Biochemist: An arginine on our target, a PerC family transcriptional regulator from Escherichia, lies between both helices of an 88-residue minibinder.

The target is: MITDKKAEELEQRGLWRRAAARWQELLLNYLQEDDRICIQRRIQHCLKRAKMKSQRATSPQLLASQSMTTCGSAVGE

The starting binder is: MLELLKSIVDSILDKIMSIIMMLHMILYSLYRMINSGSSAASATTIAIARGLKSIIRILLSMYKMFVEIDDELEEELRRERRRRRRHQ

Predicted structure:
Amino acid sequence: MITDKKAEELEQRGLWRRAAARWQELLLNYLQEDDRICIQRRIQHCLKRAKMKSQRATSPQLLASQSMTTCGSAVGE
Amino acid sequence: MLELLKSIVDSILDKIMSIIMMLHMILYSLYRMINSGSSAASATTIAIARGLKSIIRILLSMYKMFVEIDDELEEELRRERRRRRRHQ
Repeated sequence: MITDKKAEELEQRGLWRRAAARWQELLLNYLQEDDRICIQRRIQHCLKRAKMKSQRATSPQLLASQSMTTCGSAVGE
Repeated sequence: MLELLKSIVDSILDKIMSIIMMLHMILYSLYRMINSGSSAASATTIAIARGLKSIIRILLSMYKMFVEIDDELEEELRRERRRRRRHQ
């Protein structure tokens, strides 16, 4: 198991992209398969949270559309 | 406007991270080849892996610089939205 308090602190502060960069630095130093899978999942989670935060900040119009398109295939993935 | 600039910076950040993750997968494949191949034949493969690590470090440095720009743009957008409150 790999934990890094600097990366977790960044996640708590909502700095998801900085936390992802910290995890990427750790991944460079630790190339074992189990550790890589764990860190990569953490990075993907951080990037997802960053995208959600960025979309909300970029397009307030999206919030109004979201209430109408929620029943459709508005989920892009 | 600020919204366009923010969108561009977010796109760049997503591209850089995707490249970094792709390079990590390549690096893992190289290490797997080293583990299953002979040590003498893998000297070239180790040199390639070292170069790939350096490229990843450079991309991470660029990623961090763009994150700082993204943070500044987000702060300016928050200020602009506070100024645009016509209803109190």

Structural biologist: That is target R17, paired with binder D10, D14 and D70. Every structure and outcome here is computed, with nothing measured at the bench. Each candidate changes the binder and is compared with the best design so far, the reference.

Biochemist: Binder Y31 rests on target L31, and binder K53 and R57 on target L28. Are Y to A at position 31, K to R at 53 and R to K at 57 expected to keep, gain or lose binding?

Structural biologist: Likely to keep it. A31 loses its contact, while R53 hydrogen-bonds to target L28's backbone, perhaps compensating.

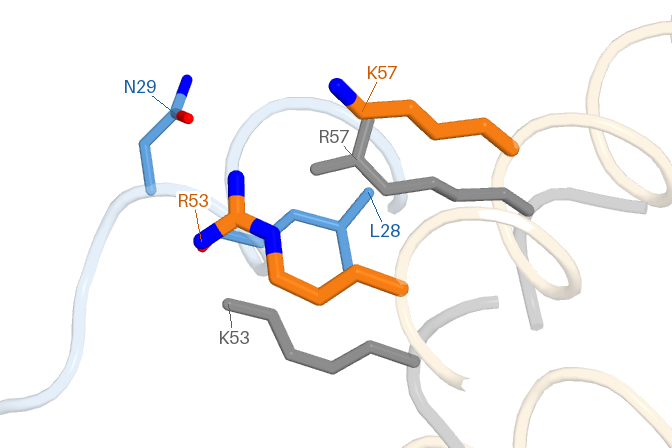
K to R at 53 and R to K at 57, old side chains gray and new orange, with target L28 and N29 in blue. Throughout, dashed lines are the polar contacts of just the one model drawn; only those that persist from model to model count as bonds in the text.

Biochemist: Binder Y63 lies against target R17 and A21; binder E74 grazes target K53. Could Y to R at position 63 and E to R at 74 cost some grip?

Structural biologist: Yes, the predicted grip loosens greatly, and no reliable pose emerges. Added positive charge may repel this basic surface.

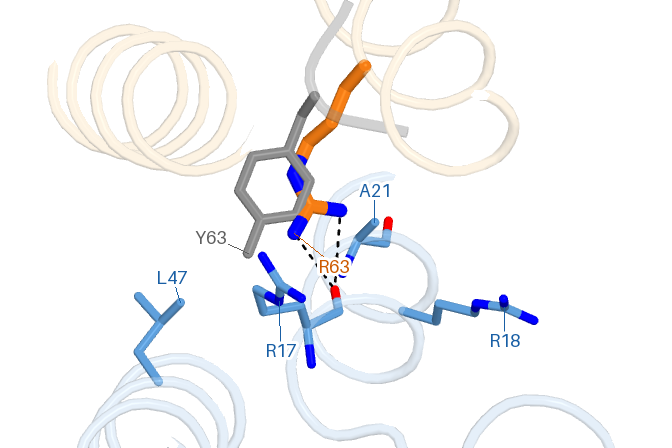
Y to R at 63, with target R17, R18 and A21.

Biochemist: Binder L60 covers target A21, Q24 and E25. Binder E68 grazes target R18, and binder D70 pairs with target R17. Are L to R at position 60, E to V at 68 and D to V at 70 predicted to improve binding?

Structural biologist: No, it appears comparable. R60 keeps only target E25 and the salt bridge goes, but binder M17 reaches target I43, possibly offsetting that.

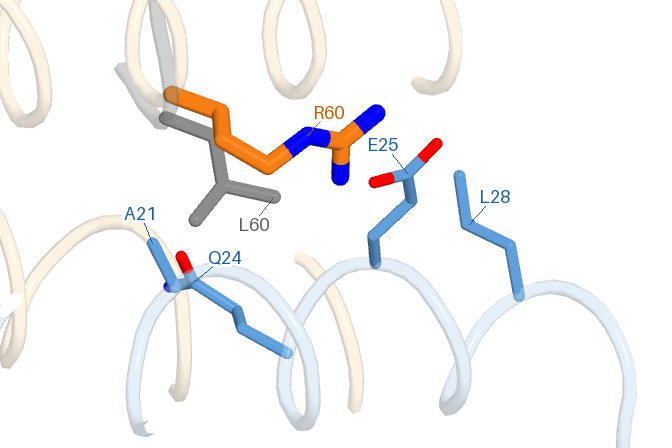
L to R at 60, with target A21, Q24 and E25.

Biochemist: Binder K6 skims target S54, binder H24 touches target Q24, L27, L28 and R36, and binder Y28 meets target E33 and R36. Would K to F at position 6, H to D at 24 and Y to H at 28 strengthen the grip?

Structural biologist: Yes, predicted binding strengthens, making this the reference. F6 rests on target S54. D24 forms a salt bridge and H28 a hydrogen bond with target R36. Matching that charge plausibly helps, though no change is isolated.

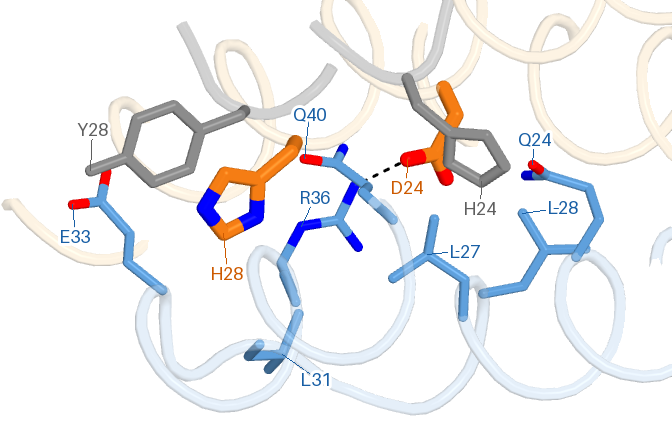
H to D at 24 and Y to H at 28, with target L27, L31 and R36.

Biochemist: Binder L13 and Y63 lean on target R17, and binder L60 on target A21. What is expected of L to Y at position 13, L to N at 60 and Y to D at 63?

Structural biologist: Likely to lose binding. Y13 reaches target L47, but N60 and D63 hardly touch anything, suggesting lost hydrophobic cover.

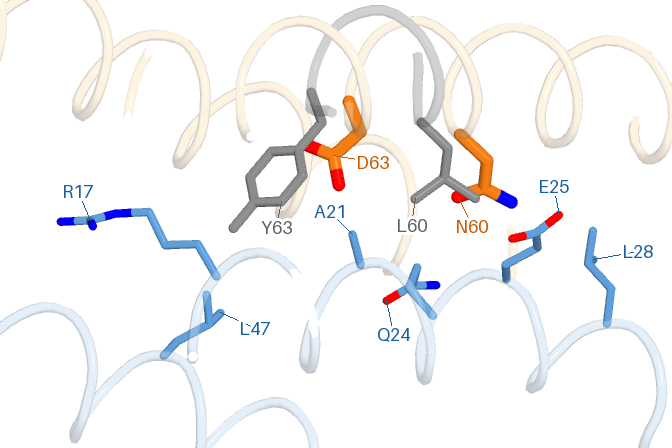
L to N at 60 and Y to D at 63, with target R17 and A21.

Biochemist: Binder H28 holds target L31 and R36, binder S29 is free, and binder R32 grazes target E33. Could H to Y at position 28, S to R at 29 and R to K at 32 cost grip?

Structural biologist: No, the modelled grip stays as before. Y28 still leans on target R36, so the hydrogen bond seems dispensable.

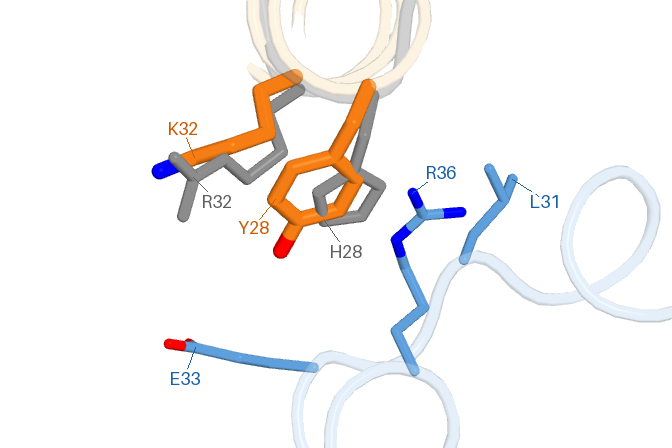
H to Y at 28 and R to K at 32, with target E33 and R36.

Biochemist: Binder D24 pairs with target R36; binder V67 touches target R17 and R18. Do D to E at position 24 and V to T at 67 raise predicted affinity?

Structural biologist: No, it appears comparable, probably because both preserve their contacts.

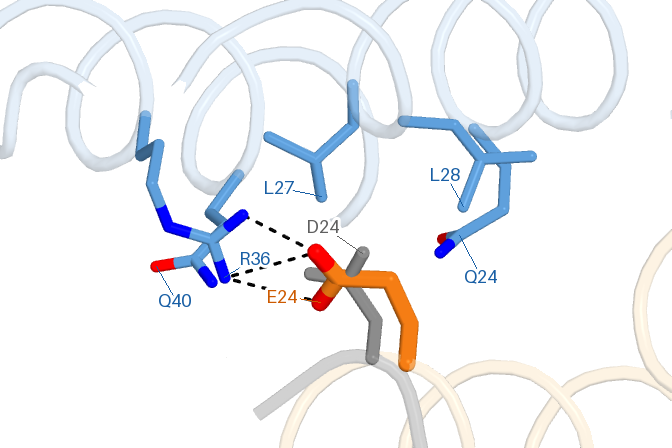
D to E at 24, with target L27 and R36.

Biochemist: Binder R32 grazes target E33, and binder R85 is free. Would R to H at position 32 and R to E at 85, again with V to T at 67, strengthen the grip?

Structural biologist: No, predicted binding barely moves. T67 retains target R17, and the other changes look peripheral.

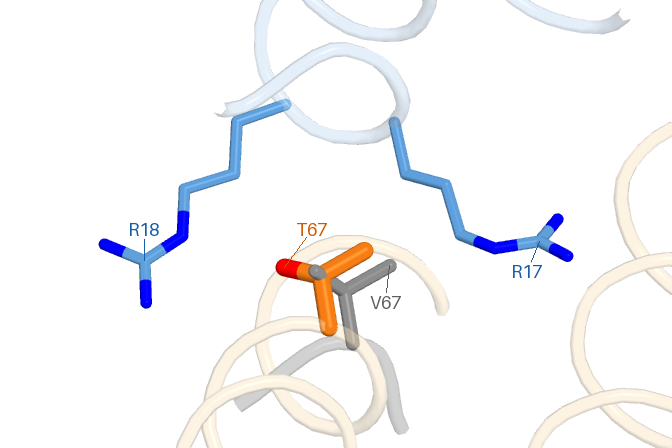
V to T at 67, with target R17 and R18.

Biochemist: Binder L27 brushes target L28, binder E74 touches target A57, and binder R78 is free. Should L to V at position 27, E to Y at 74 and R to Y at 78 keep, gain or lose binding?

Structural biologist: They are expected to keep it. Y74 adds target K53 without evident benefit; the others make no lasting contact.

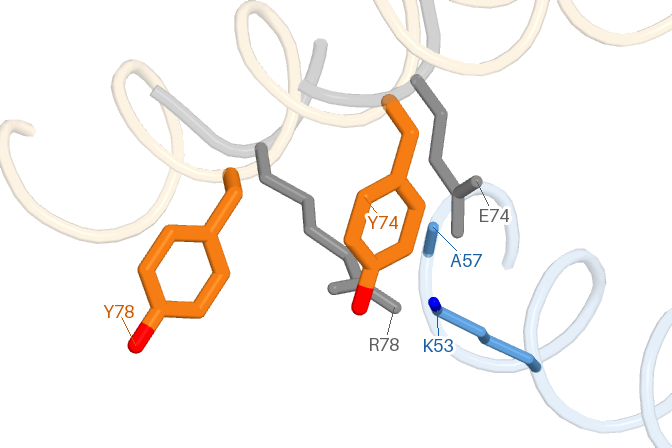
E to Y at 74 and R to Y at 78, with target K53 and A57.

Biochemist: Binder M21, D24 and Y63 meet target I43, R36 and R17, respectively. Could M to H at position 21, D to P at 24 and Y to E at 63 cost grip?

Structural biologist: Yes, the predicted grip loosens sharply, leaving no trustworthy pose. Proline may disrupt the first helix, and losing the aromatic ring may contribute.

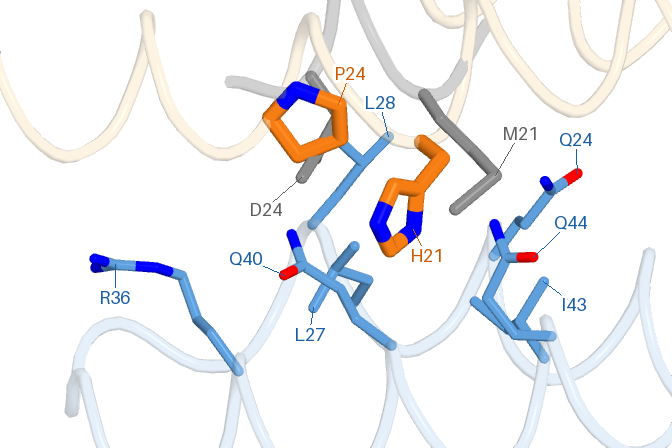
D to P at 24 and M to H at 21, with target R36 and I43.

Biochemist: Binder E74 touches target A57; binder L77 is free. Are E to A at position 74 and L to I at 77 predicted to improve binding?

Structural biologist: No, it appears comparable. Neither replacement engages the target, so that contact seems minor.

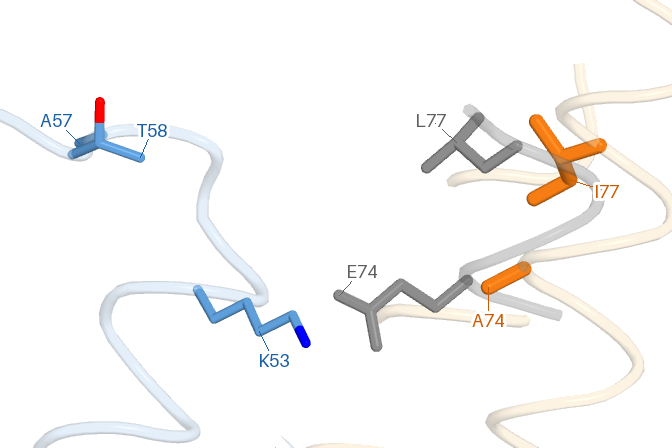
E to A at 74 and L to I at 77, with target A57 and T58.

Biochemist: Binder D10 engages target R17 and S54, binder M21 touches target I43, and binder L77 is free. Would D to N at position 10, M to R at 21 and L to F at 77 strengthen the grip?

Structural biologist: No, computed binding stays roughly level. N10 hydrogen-bonds to the same partners, perhaps replacing the charge pairing. R21 only skims the surface, while F77 reaches target T58.

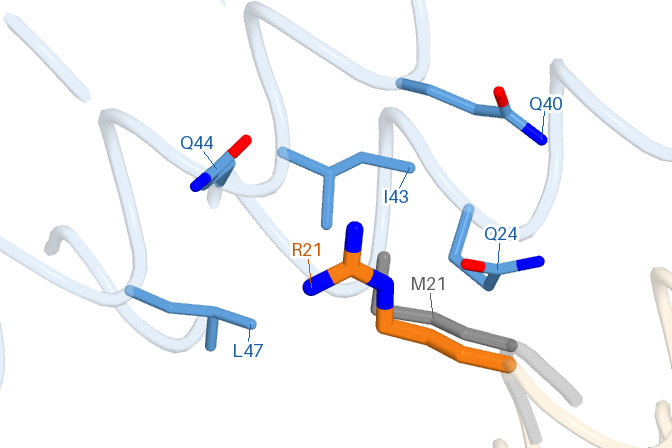
M to R at 21, with target Q40, I43 and Q44.

Biochemist: Binder R81 hydrogen-bonds to the backbone of target A57 and T58; binder R32 and R78 touch little. What is expected of R to K at position 32 and R to L at both 78 and 81?

Structural biologist: Likely to keep binding. None holds a contact, but binder E74 pairs with target K53, possibly compensating.

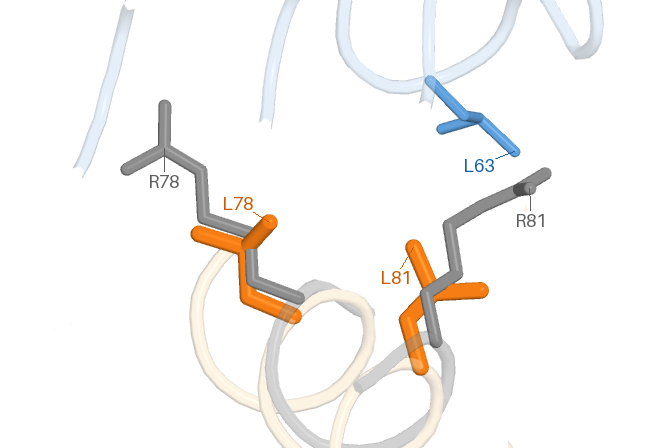
R to L at 78 and 81, with target L63 and the old binder overlaid on the new pose.

Biochemist: Binder F6 touches target S54, binder V67 target R17 and R18, and binder E74 target A57. Could F to S at position 6, V to K at 67 and E to W at 74 cost grip?

Structural biologist: Yes, the modelled grip loosens. Packing fades at each position, and lysine probably suits the neighboring arginines poorly.

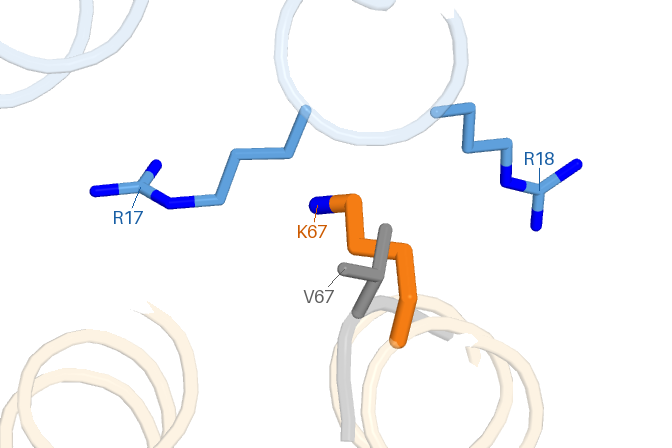
V to K at 67, with target R17 and R18.

Biochemist: Binder I20 and E74 touch target Q24 and A57, respectively; binder K64 pairs with target E25. Do I to Y at position 20, K to A at 64 and E to F at 74 raise predicted affinity?

Structural biologist: No, it appears weaker. Both rings add contacts, but the lost salt bridge and reduced packing by binder L60 and Y63 may outweigh them.

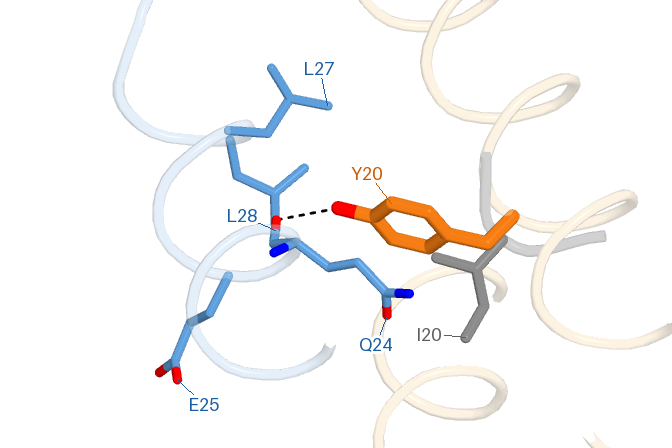
I to Y at 20, with target Q24 and L27.

Biochemist: Binder S29, T44 and K53 lack stable contacts in the reference. Would S to R at position 29, T to E at 44 and K to R at 53 strengthen the grip?

Structural biologist: Yes, predicted binding strengthens greatly, and this becomes the reference. Only R53 engages, hydrogen-bonding to target N29 and target L28's backbone. The earlier candidate with R53 lacked the N29 bond and gained nothing, so that bond or the accompanying changes may matter.

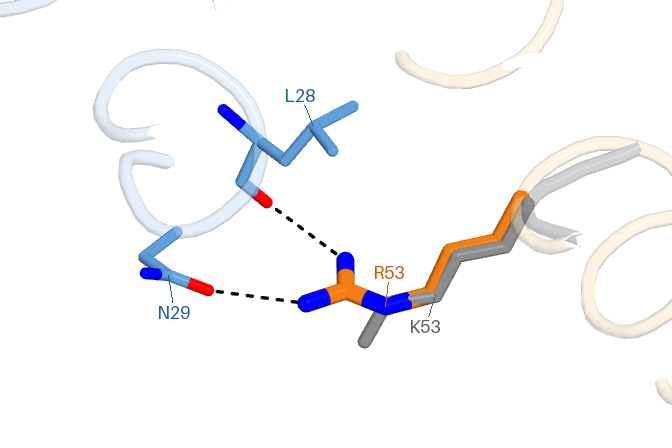
K to R at 53, with target L28 and N29 and the old binder overlaid on the new pose.

Biochemist: With binder R53 so placed and binder E74 on target A57, should R to H at position 53 and E to Q at 74 keep, gain or lose binding?

Structural biologist: They are expected to lose some. H53 merely rests on target L28, probably too short for those hydrogen bonds, and Q74 disengages.

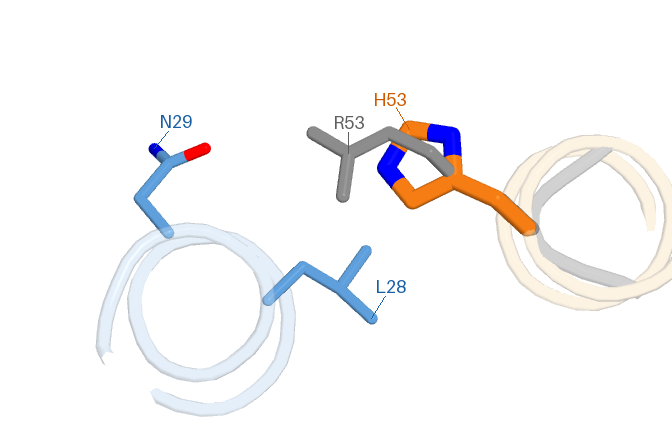
R to H at 53, with target L28 and N29.

Biochemist: Binder K64 meets target A21 and E25; binder D70 now only grazes target R17. Could K to R at position 64 and D to Q at 70 cost grip?

Structural biologist: No, the predicted grip tightens, giving a new reference. R64 keeps the same contacts and Q70 remains marginal. Binder Y63 gains a hydrogen bond to target R17, a possible indirect explanation.

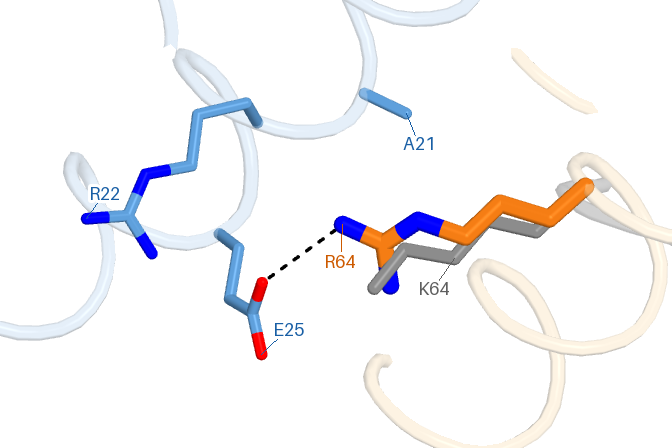
K to R at 64, with target A21 and E25.

Biochemist: Which design comes out best?

Structural biologist: This latest one, predicted to bind far better than the start: MLELLFSIVDSILDKIMSIIMMLDMILHRLYRMINSGSSAASAETIAIARGLRSIIRILLSMYRMFVEIQDELEEELRRERRRRRRHQ

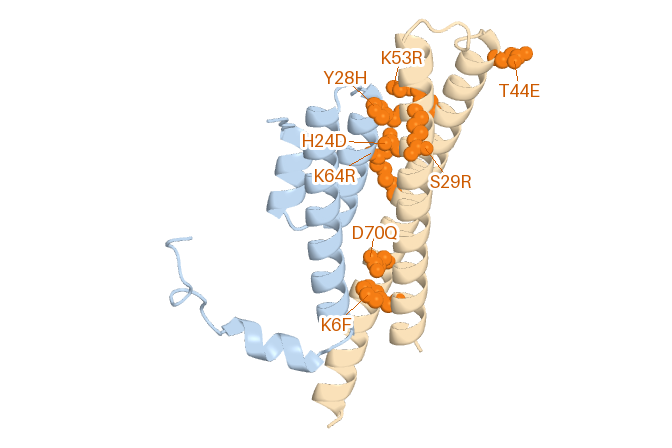
The final complex, target pale blue and binder pale orange, with changed side chains as orange spheres.

Biochemist: What does this target want from a binder?

Structural biologist: The predictions favor surrounding target R17 with acidic or hydrogen-bonding groups at binder positions 10 and 14, tyrosine at 63, and compact valine or threonine at 67. They favor an acid at 24 facing target R36, a base at 64 facing target E25, and arginine at 53 reaching target L28 and N29. Binder F6 and L60 supply packing, while positions 74 to 81 seem tolerant.

They disfavor charged replacements for binder Y63, lysine at 67, histidine at 53, alanine at 64 and proline within the first helix. Each came with other changes, so individual blame remains an inference.